The starting design was a 124-residue nanobody directed at a HicB-like antitoxin domain-containing protein from Anaerolinea sp.

Target sequence: MDAYTVILSPDPDSGGFAAIVPAMPGALTQGDDLAEALHNAAEVMSLWLEVAAERGQAPLAESPKLIADEVASVLEDRDAAGWDHEILLRMVTPEPDVVAA

Starting nanobody: QVQLQESGGGLEQAGDSLRLSCAASGLTYRDPVLGWFRQAPGKEREFVAYINWILDTTYYTNSVKGRFTISRDNAKNTVYLQMNSLKPEDTAVYYCARVRLPFPKSGKVLASYWGQGTQVTVSS

Modelled complex:
């Protein structure tokens, strides 16, 4: 199972994180802390792969441009919220225990 | 371009139910999350619920859990907010929007392509 980039955007008001997966459009989740956000990201990635398989689709190829474009989009959203540009990138493998996944 | 239009608002009594609709056009796989937000007079817009229409996952702010249900009808490109057990505190203009960063605990609105809104008024 390949690992994919997850962009983690911290919410300075709550201490939680949004998690966005550039290679998997629609794989968006959150957690109350970093560990929960990463766990939930692995789960949502597995769900995305299950849905994509039913539709004959695969993750987008990760390229520097794909990652850079999504980072830029996240930073624009942070600017609109009045937040700084502190974000995290992590490589995450989809949850391996998802049935048939 | 994503375009969203809300409908279904009205005047209700506490305890009643009401269903809001959000008609959507121009959605692609890059616009997976739609949400409902609300704004009471003199307050900031706050998150109510969202649905990832690609994955059929949902999330609700605590004050509406168990009372409100977000859902979608793929054939009609429409997202619904079923509001049961209405309270006067639910009085607000309700907006549908595309959600990019859903941080419901902060109350920050990280959404775009806002509709014009639909008024819901709940009297005691």
């Amino acid at each position: 199972m390949d690992a994919y980039t997850v962009i983690l955007s911290p919410d300075p008001d709550s201490g939680g994180f949004a998690a966005i997966v550039p290679a998997m459009p629609g794989a968006l989740t959150q957690g109350d802390d970093l560990a929960e956000a990463l766990h939930n990201a692995a789960e949502v990635m597995s769900l995305w792969l299950e849905v994509a398989a039913e539709r004959g689709q695969a993750p987008l190829a990760e390229s520097p441009k794909l990652i850079a474009d999504e980072v830029a989009s996240v930073l624009e959203d942070r600017d609109a919220a009045g937040w700084d540009h502190e974000i995290l990138l992590r490589m995450v493998t989809p949850e391996p225990d998802v049935v048939a996944a | 371009q994503v375009q969203l239009q809300e409908s279904g608002g009205g005047l209700e009594q506490a305890g009643d139910s009401l269903r809001l609709s959000c008609a959507a056009s121009g959605l692609t796989y890059r616009d997976p999350v739609l949400g409902w937000f609300r704004q009471a007079p003199g307050k900031e817009r706050e998150f109510v619920a969202y649905i990832n229409w690609i994955l059929d996952t949902t999330y609700y702010t605590n004050s509406v859990k168990g009372r409100f249900t977000i859902s979608r009808d793929n054939a009609k490109n429409t997202v619904y907010l079923q509001m049961n057990s209405l309270k006067p505190e639910d009085t607000a203009v309700y907006y549908c929007a595309r959600v990019r960063l859903p941080f419901p605990k902060s109350g920050k609105v990280l959404a775009s392509y806002w509709g014009q809104g639909t008024q819901v008024t709940v009297s005691s």

Numbering runs sequentially along each chain, without an antibody scheme. All structures and binding verdicts here come from computation, and none from experiment.

CDR3 supplied most of the interface: its Arg100 paired with target Glu70 and Asp77, while its Phe103 lay against target Ser9, Asp11, Phe17, Ala18 and Trp83. CDR2 leaned on the helix around target Trp48, and CDR1 met the target loop at Pro25 and Gly26. Each round made swaps in the best binder so far, the incumbent, and only improvements were carried forward.

## Round 1

Leucine 55 to serine came with leucine 101 to tyrosine. The first leucine had touched target Leu47, Trp48 and Val51, the second target Ala18. Predicted binding was weaker, and the complex could not be modelled reliably. Losing a hydrophobic contact may have hurt, but neither swap was tested alone.

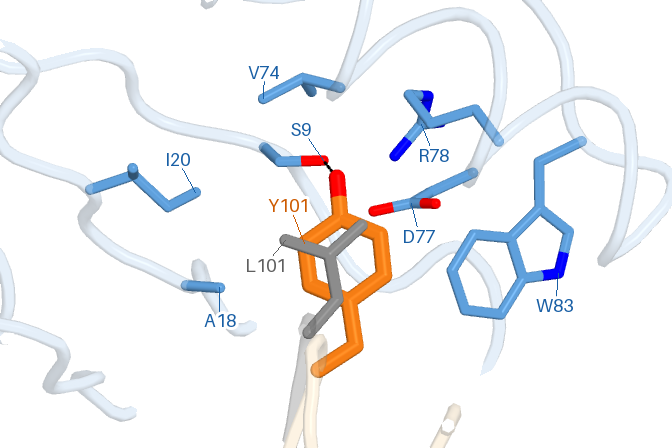
Leucine 101 (gray) to tyrosine (orange), with target residues including Ala18, Ile20 and Val74 in blue. These views use one predicted model apiece and draw its polar contacts as dashes; the text goes by what most predictions agree on, which may be fewer bonds.

## Round 2

Leucine 101 to phenylalanine revisited the residue on target Ala18. This was predicted to bind better and became the incumbent. The ring also reached target Ser9, Ile20 and Val74, probably spanning a gap between strands and helix that leucine could not.

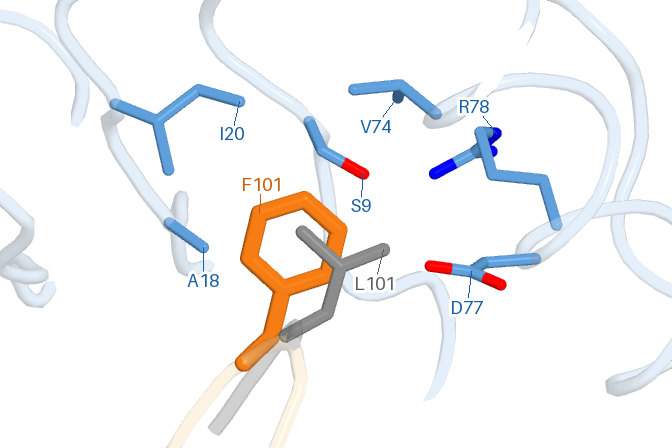
Leucine 101 to phenylalanine, among target Ser9, Ala18, Ile20 and Val74.

## Round 3

Arginine 100 to glutamate reversed a charge that had paired with target Glu70 and Asp77, alongside a hydrogen bond to Ser73. It came out far behind in the prediction, with no dependable placement. The acidic helix likely repelled the new carboxylate.

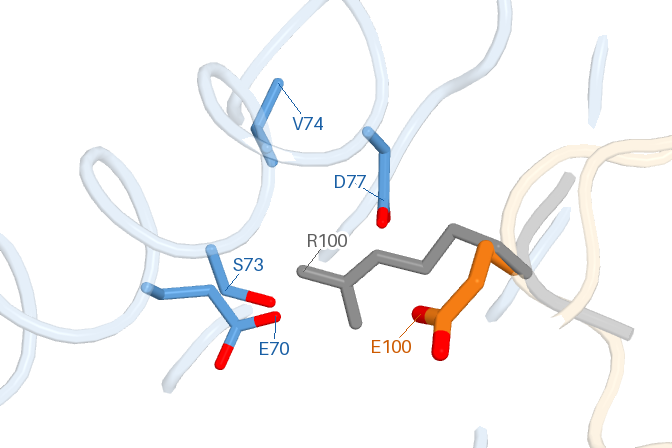
Arginine 100 to glutamate, near target Glu70, Ser73 and Asp77.

## Round 4

Proline 102 to glutamate replaced a residue resting on target Leu28. The swap was predicted to be harmless but was not kept. Glutamate only grazed target Ala18 and Gln30, apparently finding no use for its charge.

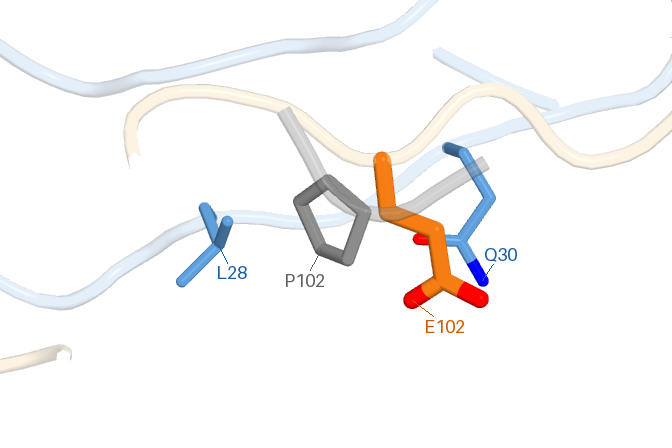
Proline 102 to glutamate, beside target Leu28 and Gln30.

## Round 5

Proline 102 to phenylalanine altered the same contact with target Leu28. Predicted binding was stronger, and the swap stayed. The ring scarcely reached target Gln30, so the benefit may have been indirect: binder Phe103, Pro104 and Lys108 gained contacts with target Pro10, Gln30 and Pro12, respectively.

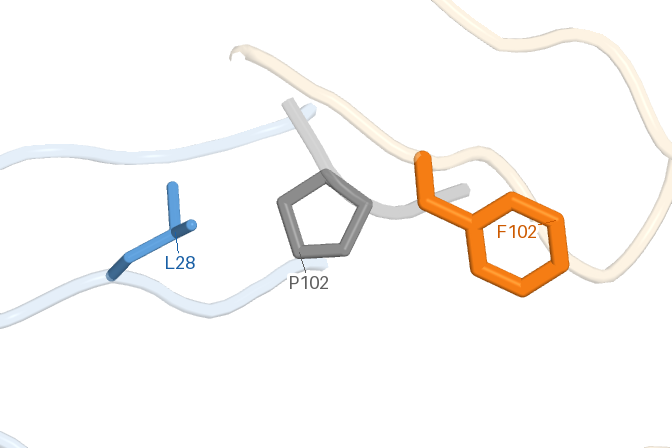
Proline 102 to phenylalanine, beside target Leu28.

## Round 6

Proline 32 to serine and phenylalanine 102 to leucine changed residues lying on target Gly26 and skimming Gln30, respectively. The prediction was about level, so the incumbent stood. Both replacements brushed the same partners, suggesting tolerant positions.

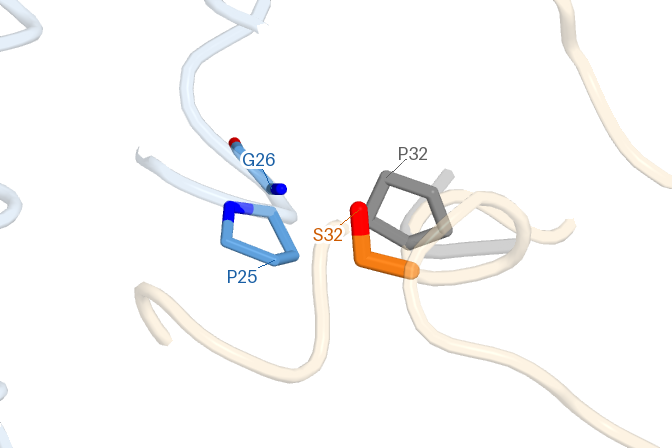
Proline 32 to serine, near target Pro25 and Gly26.

## Round 7

Arginine 30 to tyrosine replaced a CDR1 residue with no consistent partner. It was predicted to be harmful. Tyrosine reached target Pro25, Leu60 and Leu66, while binder Lys105 stopped packing against target Asp32. These contacts do not clearly explain the decline.

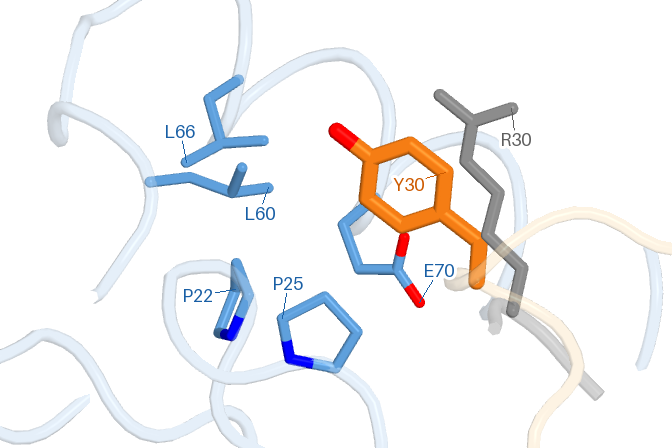
Arginine 30 to tyrosine, near target Pro25, Leu60 and Leu66.

## Round 8

Tyrosine 29 to isoleucine, arginine 30 to tyrosine and leucine 110 to isoleucine came together. Tyr29 had touched target Pro25, Arg30 nothing steadily, and Leu110 target Asp77, Arg78 and Trp83. The trio was predicted to bind worse. Neither CDR1 replacement held a contact, and Ile110 lost target Arg78, so reduced packing may have contributed.

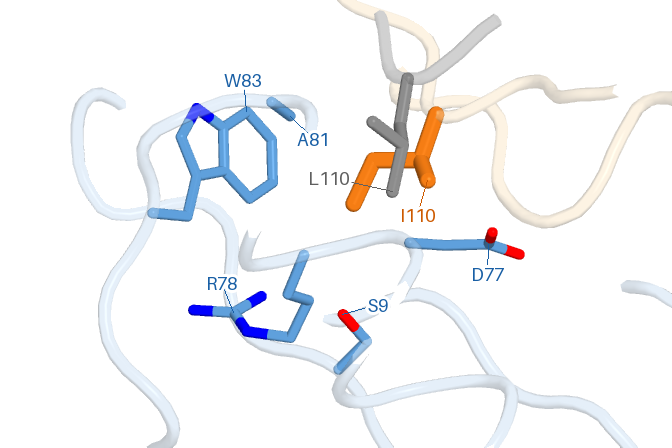
Leucine 110 to isoleucine, near target Asp77, Arg78 and Trp83.

## Round 9

This round combined proline 32 to valine, isoleucine 54 to phenylalanine and proline 104 to glycine. The first two had touched target Gly26, with Ile54 also bonding through its backbone to target Arg55; the third lay on target Gln30. The set came out ahead in the prediction and was adopted.

Val32 stayed on target Gly26, and the backbone of Gly104 hydrogen-bonded to target Gln30. Phe54 kept its bond and covered target Trp48, Val51 and Ala52. Burying that hydrophobic helix face plausibly helped, though no swap was isolated.

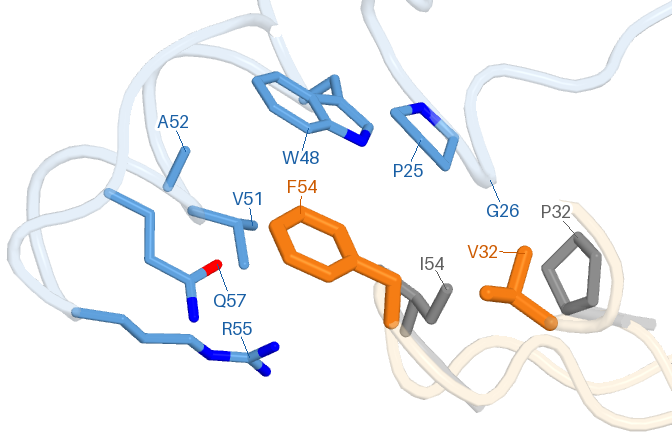
Isoleucine 54 to phenylalanine and proline 32 to valine, near target Gly26, Trp48, Val51 and Ala52.

## Round 10

Threonine 57 to serine trimmed a CDR2 residue without a stable target contact. Predicted binding hardly moved, and threonine remained. Serine found no partner either, which probably explains the tie.

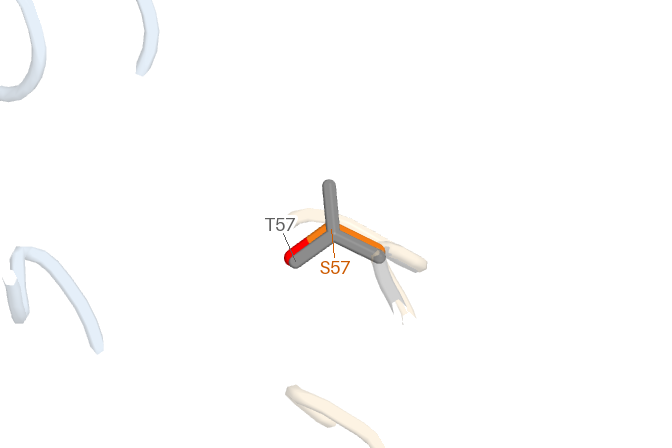
Threonine 57 to serine, with no target residue close enough to show.

## Round 11

Serine 106 to lysine accompanied leucine 110 to isoleucine. The serine had hydrogen-bonded to target Asp11, and the leucine had touched target Asp77, Arg78 and Trp83. The pair was predicted to be harmful. Lys106 made no lasting contact and Ile110 retained only target Trp83; either loss could have mattered.

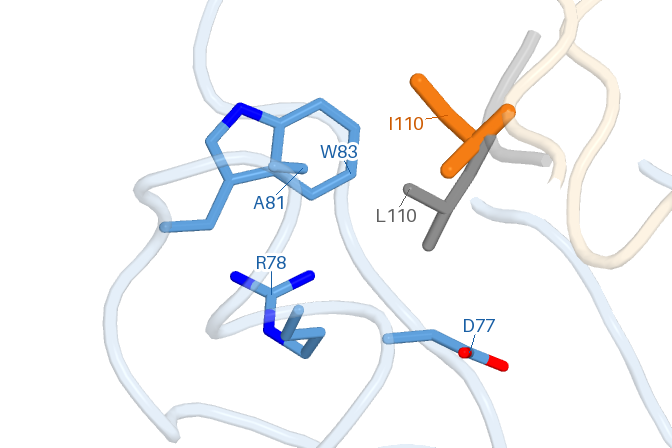
Leucine 110 to isoleucine, beside target Asp77, Arg78, Ala81 and Trp83.

## Round 12

Phenylalanine 54 to leucine shrank the side chain covering target Trp48, Val51 and Ala52. Predicted binding weakened. Leucine kept the backbone bond but covered only Trp48, and binder Asp56 lost its salt bridge to target Arg55. The broader ring seemingly fitted this helix better.

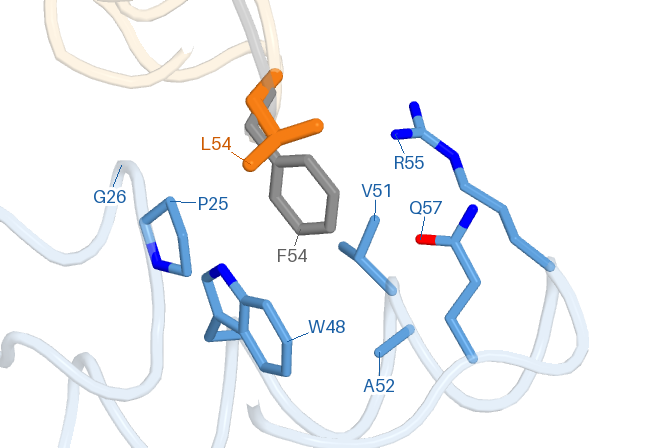
Phenylalanine 54 to leucine, near target Trp48, Val51, Ala52 and Arg55.

## Round 13

Arginine 30 to serine changed a residue that by now formed a salt bridge with target Glu70. It was predicted to be harmless, leaving the incumbent in place. Serine merely brushed target Pro25, so the bridge appeared dispensable.

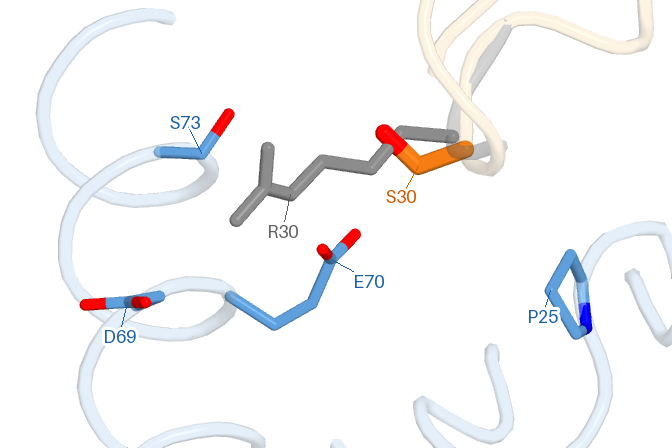
Arginine 30 to serine, near target Pro25 and Glu70.

## Round 14

Phenylalanine 102 to leucine was paired with serine 112 to tyrosine. The ring had grazed target Ala18 and Gln30, the serine target Asp77. This design fell behind in the prediction. Leu102 met target Leu28 and Gln30, and Tyr112 engaged target Asp77 and Ala80. Binder Phe103 and Lys108 lost contacts, however, perhaps because CDR3 shifted.

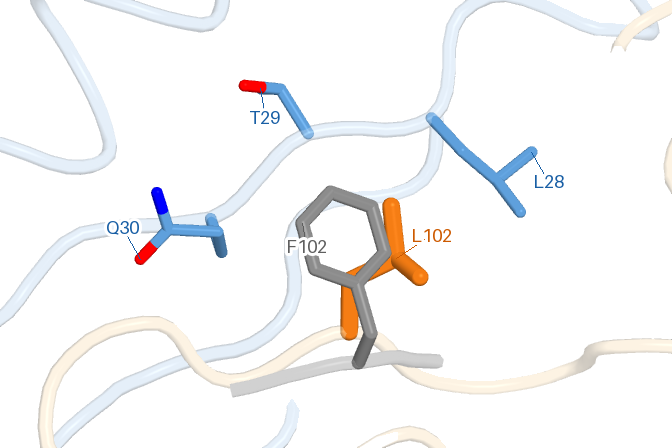
Phenylalanine 102 to leucine, beside target Leu28, Thr29 and Gln30.

## Round 15

Arginine 98 to histidine replaced a salt-bridge partner of target Asp77. The variant was predicted to bind worse. Histidine held no target contact, probably being too short and too weakly charged to sustain the bridge.

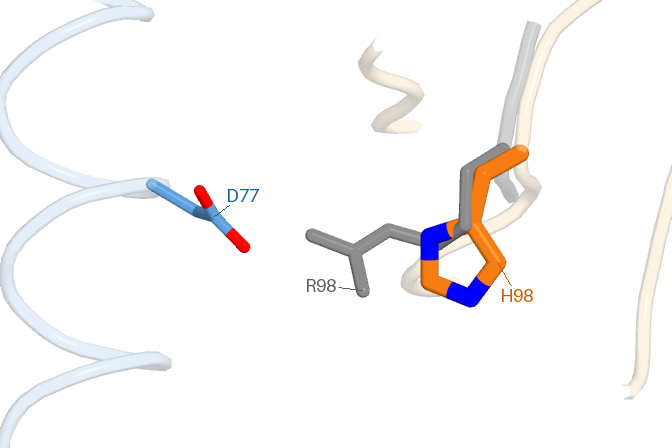
Arginine 98 to histidine, near target Asp77.

## Round 16

Arginine 30 to aspartate came with leucine 110 to tyrosine. The arginine had paired with target Glu70, and the leucine had lain against target Asp77, Arg78 and Trp83. Predicted binding was essentially unchanged, and neither was kept. Asp30 sat near the like-charged target Glu70, while Tyr110 covered target Ala81 and Trp83. Both may have been tolerated, or their effects may have cancelled.

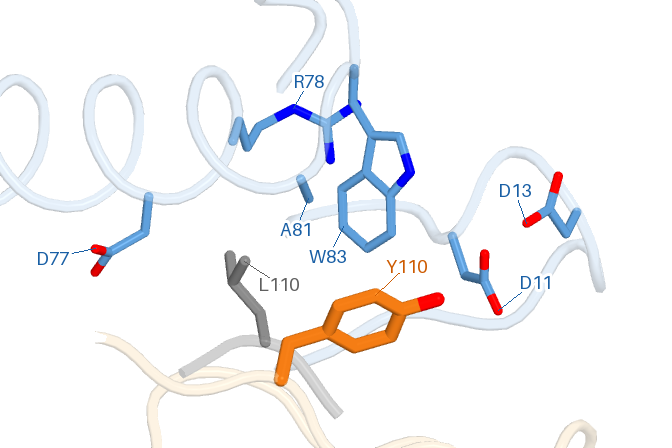
Leucine 110 to tyrosine, near target Arg78, Ala81 and Trp83.

## Round 17

Phenylalanine 101 to glutamine and phenylalanine 103 to tyrosine added polar groups to CDR3. Phe101 had touched target Ser9, Ala18, Ile20 and Val74; Phe103 had covered target Ser9 through Asp11, Phe17, Ala18 and Trp83. The pair was predicted to be helpful and entered the incumbent.

Both replacements hydrogen-bonded to target Ser9. Gln101 also bonded to the backbone of target Val74, and Tyr103 to that of target Ser9 while preserving the ring's packing. Satisfying polar groups in this partly hydrophobic patch likely helped, although the credit cannot be divided.

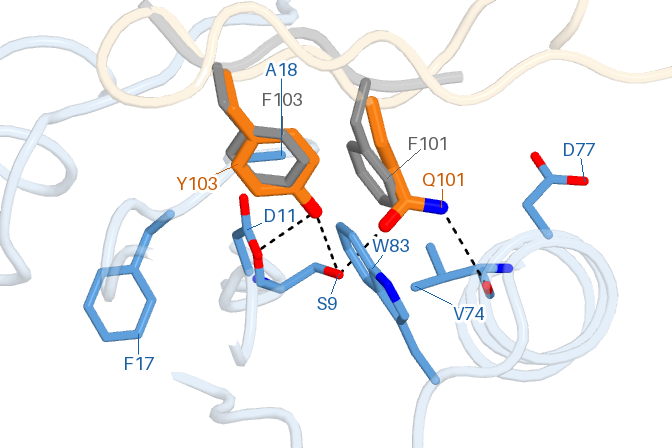
Phenylalanine 103 to tyrosine and phenylalanine 101 to glutamine, among target Ser9, Ala18, Val74 and Trp83.

## Round 18

The swaps were phenylalanine 54 to methionine, leucine 55 to isoleucine and glycine 104 to aspartate. The first two had jointly covered target Leu47, Trp48, Val51 and Ala52, and the glycine had bonded to target Gln30. The prediction was a near tie, so the incumbent stayed. Both CDR2 replacements lost target Val51, possibly offset by an extra hydrogen bond from Asp104 to target Gln30.

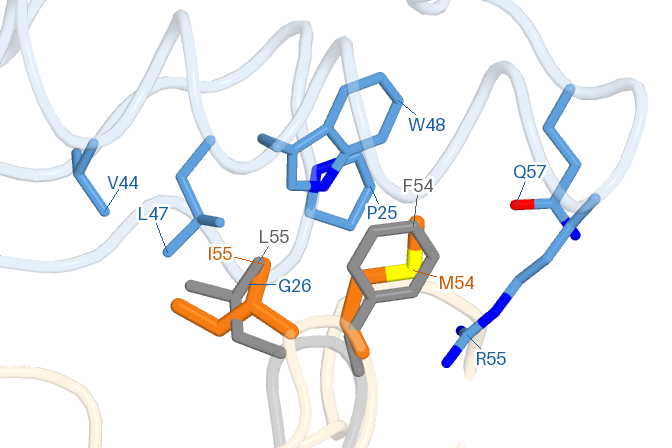
Phenylalanine 54 to methionine and leucine 55 to isoleucine, near target Leu47, Trp48 and Arg55.

## Round 19

Serine 112 to tryptophan enlarged a residue that just reached target Asp77. Predicted binding was far weaker. Tryptophan settled against target Glu76, and target Asp77 traded binder Arg98 for Arg100 and Gln101. Binder Tyr29 also lost target Leu66 and Glu70, suggesting that the bulk disturbed the fit along this helix.

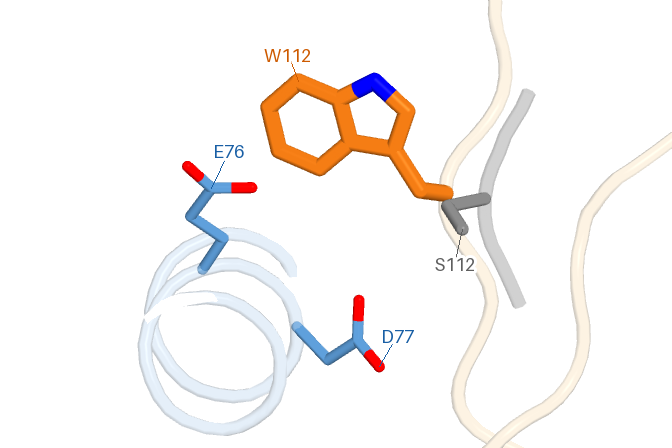
Serine 112 to tryptophan, beside target Glu76 and Asp77.

## The resulting design

The best design came from round 17 and was predicted to bind far better than the start. It carried Val32, Phe54, Gln101, Phe102, Tyr103 and Gly104, and its interface was modelled with confidence.

Final nanobody: QVQLQESGGGLEQAGDSLRLSCAASGLTYRDVVLGWFRQAPGKEREFVAYINWFLDTTYYTNSVKGRFTISRDNAKNTVYLQMNSLKPEDTAVYYCARVRQFYGKSGKVLASYWGQGTQVTVSS

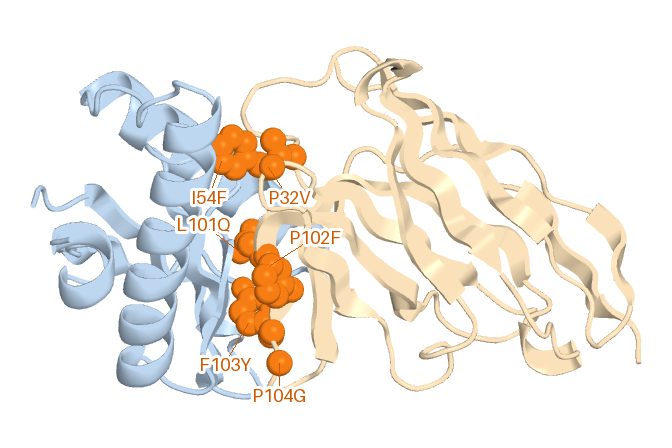
The final complex, with the target pale blue, the binder pale orange and side chains that differ from the start as orange spheres.

## What this target wants

The predictions favored arginines at binder positions 98 and 100, facing the acidic helix that carries target Glu70 and Asp77. Around target Ser9 and Ala18, they preferred packing combined with hydrogen bonding, best supplied by binder Gln101 and Tyr103 together. The helix around target Trp48 suited hydrophobic residues at binder positions 54 and 55, with phenylalanine ahead of leucine at 54. Phenylalanine also beat proline at 102, and finally rested on target Leu28 through Gln30.

Elsewhere on the binder, serine was tolerated at 30 and 57, while the case for keeping Tyr29, Ser106 and Leu110 rested only on combined swaps. The predictions argued against tyrosine at 30 and histidine at 98, and most strongly against a negative charge at 100 or tryptophan's bulk at 112.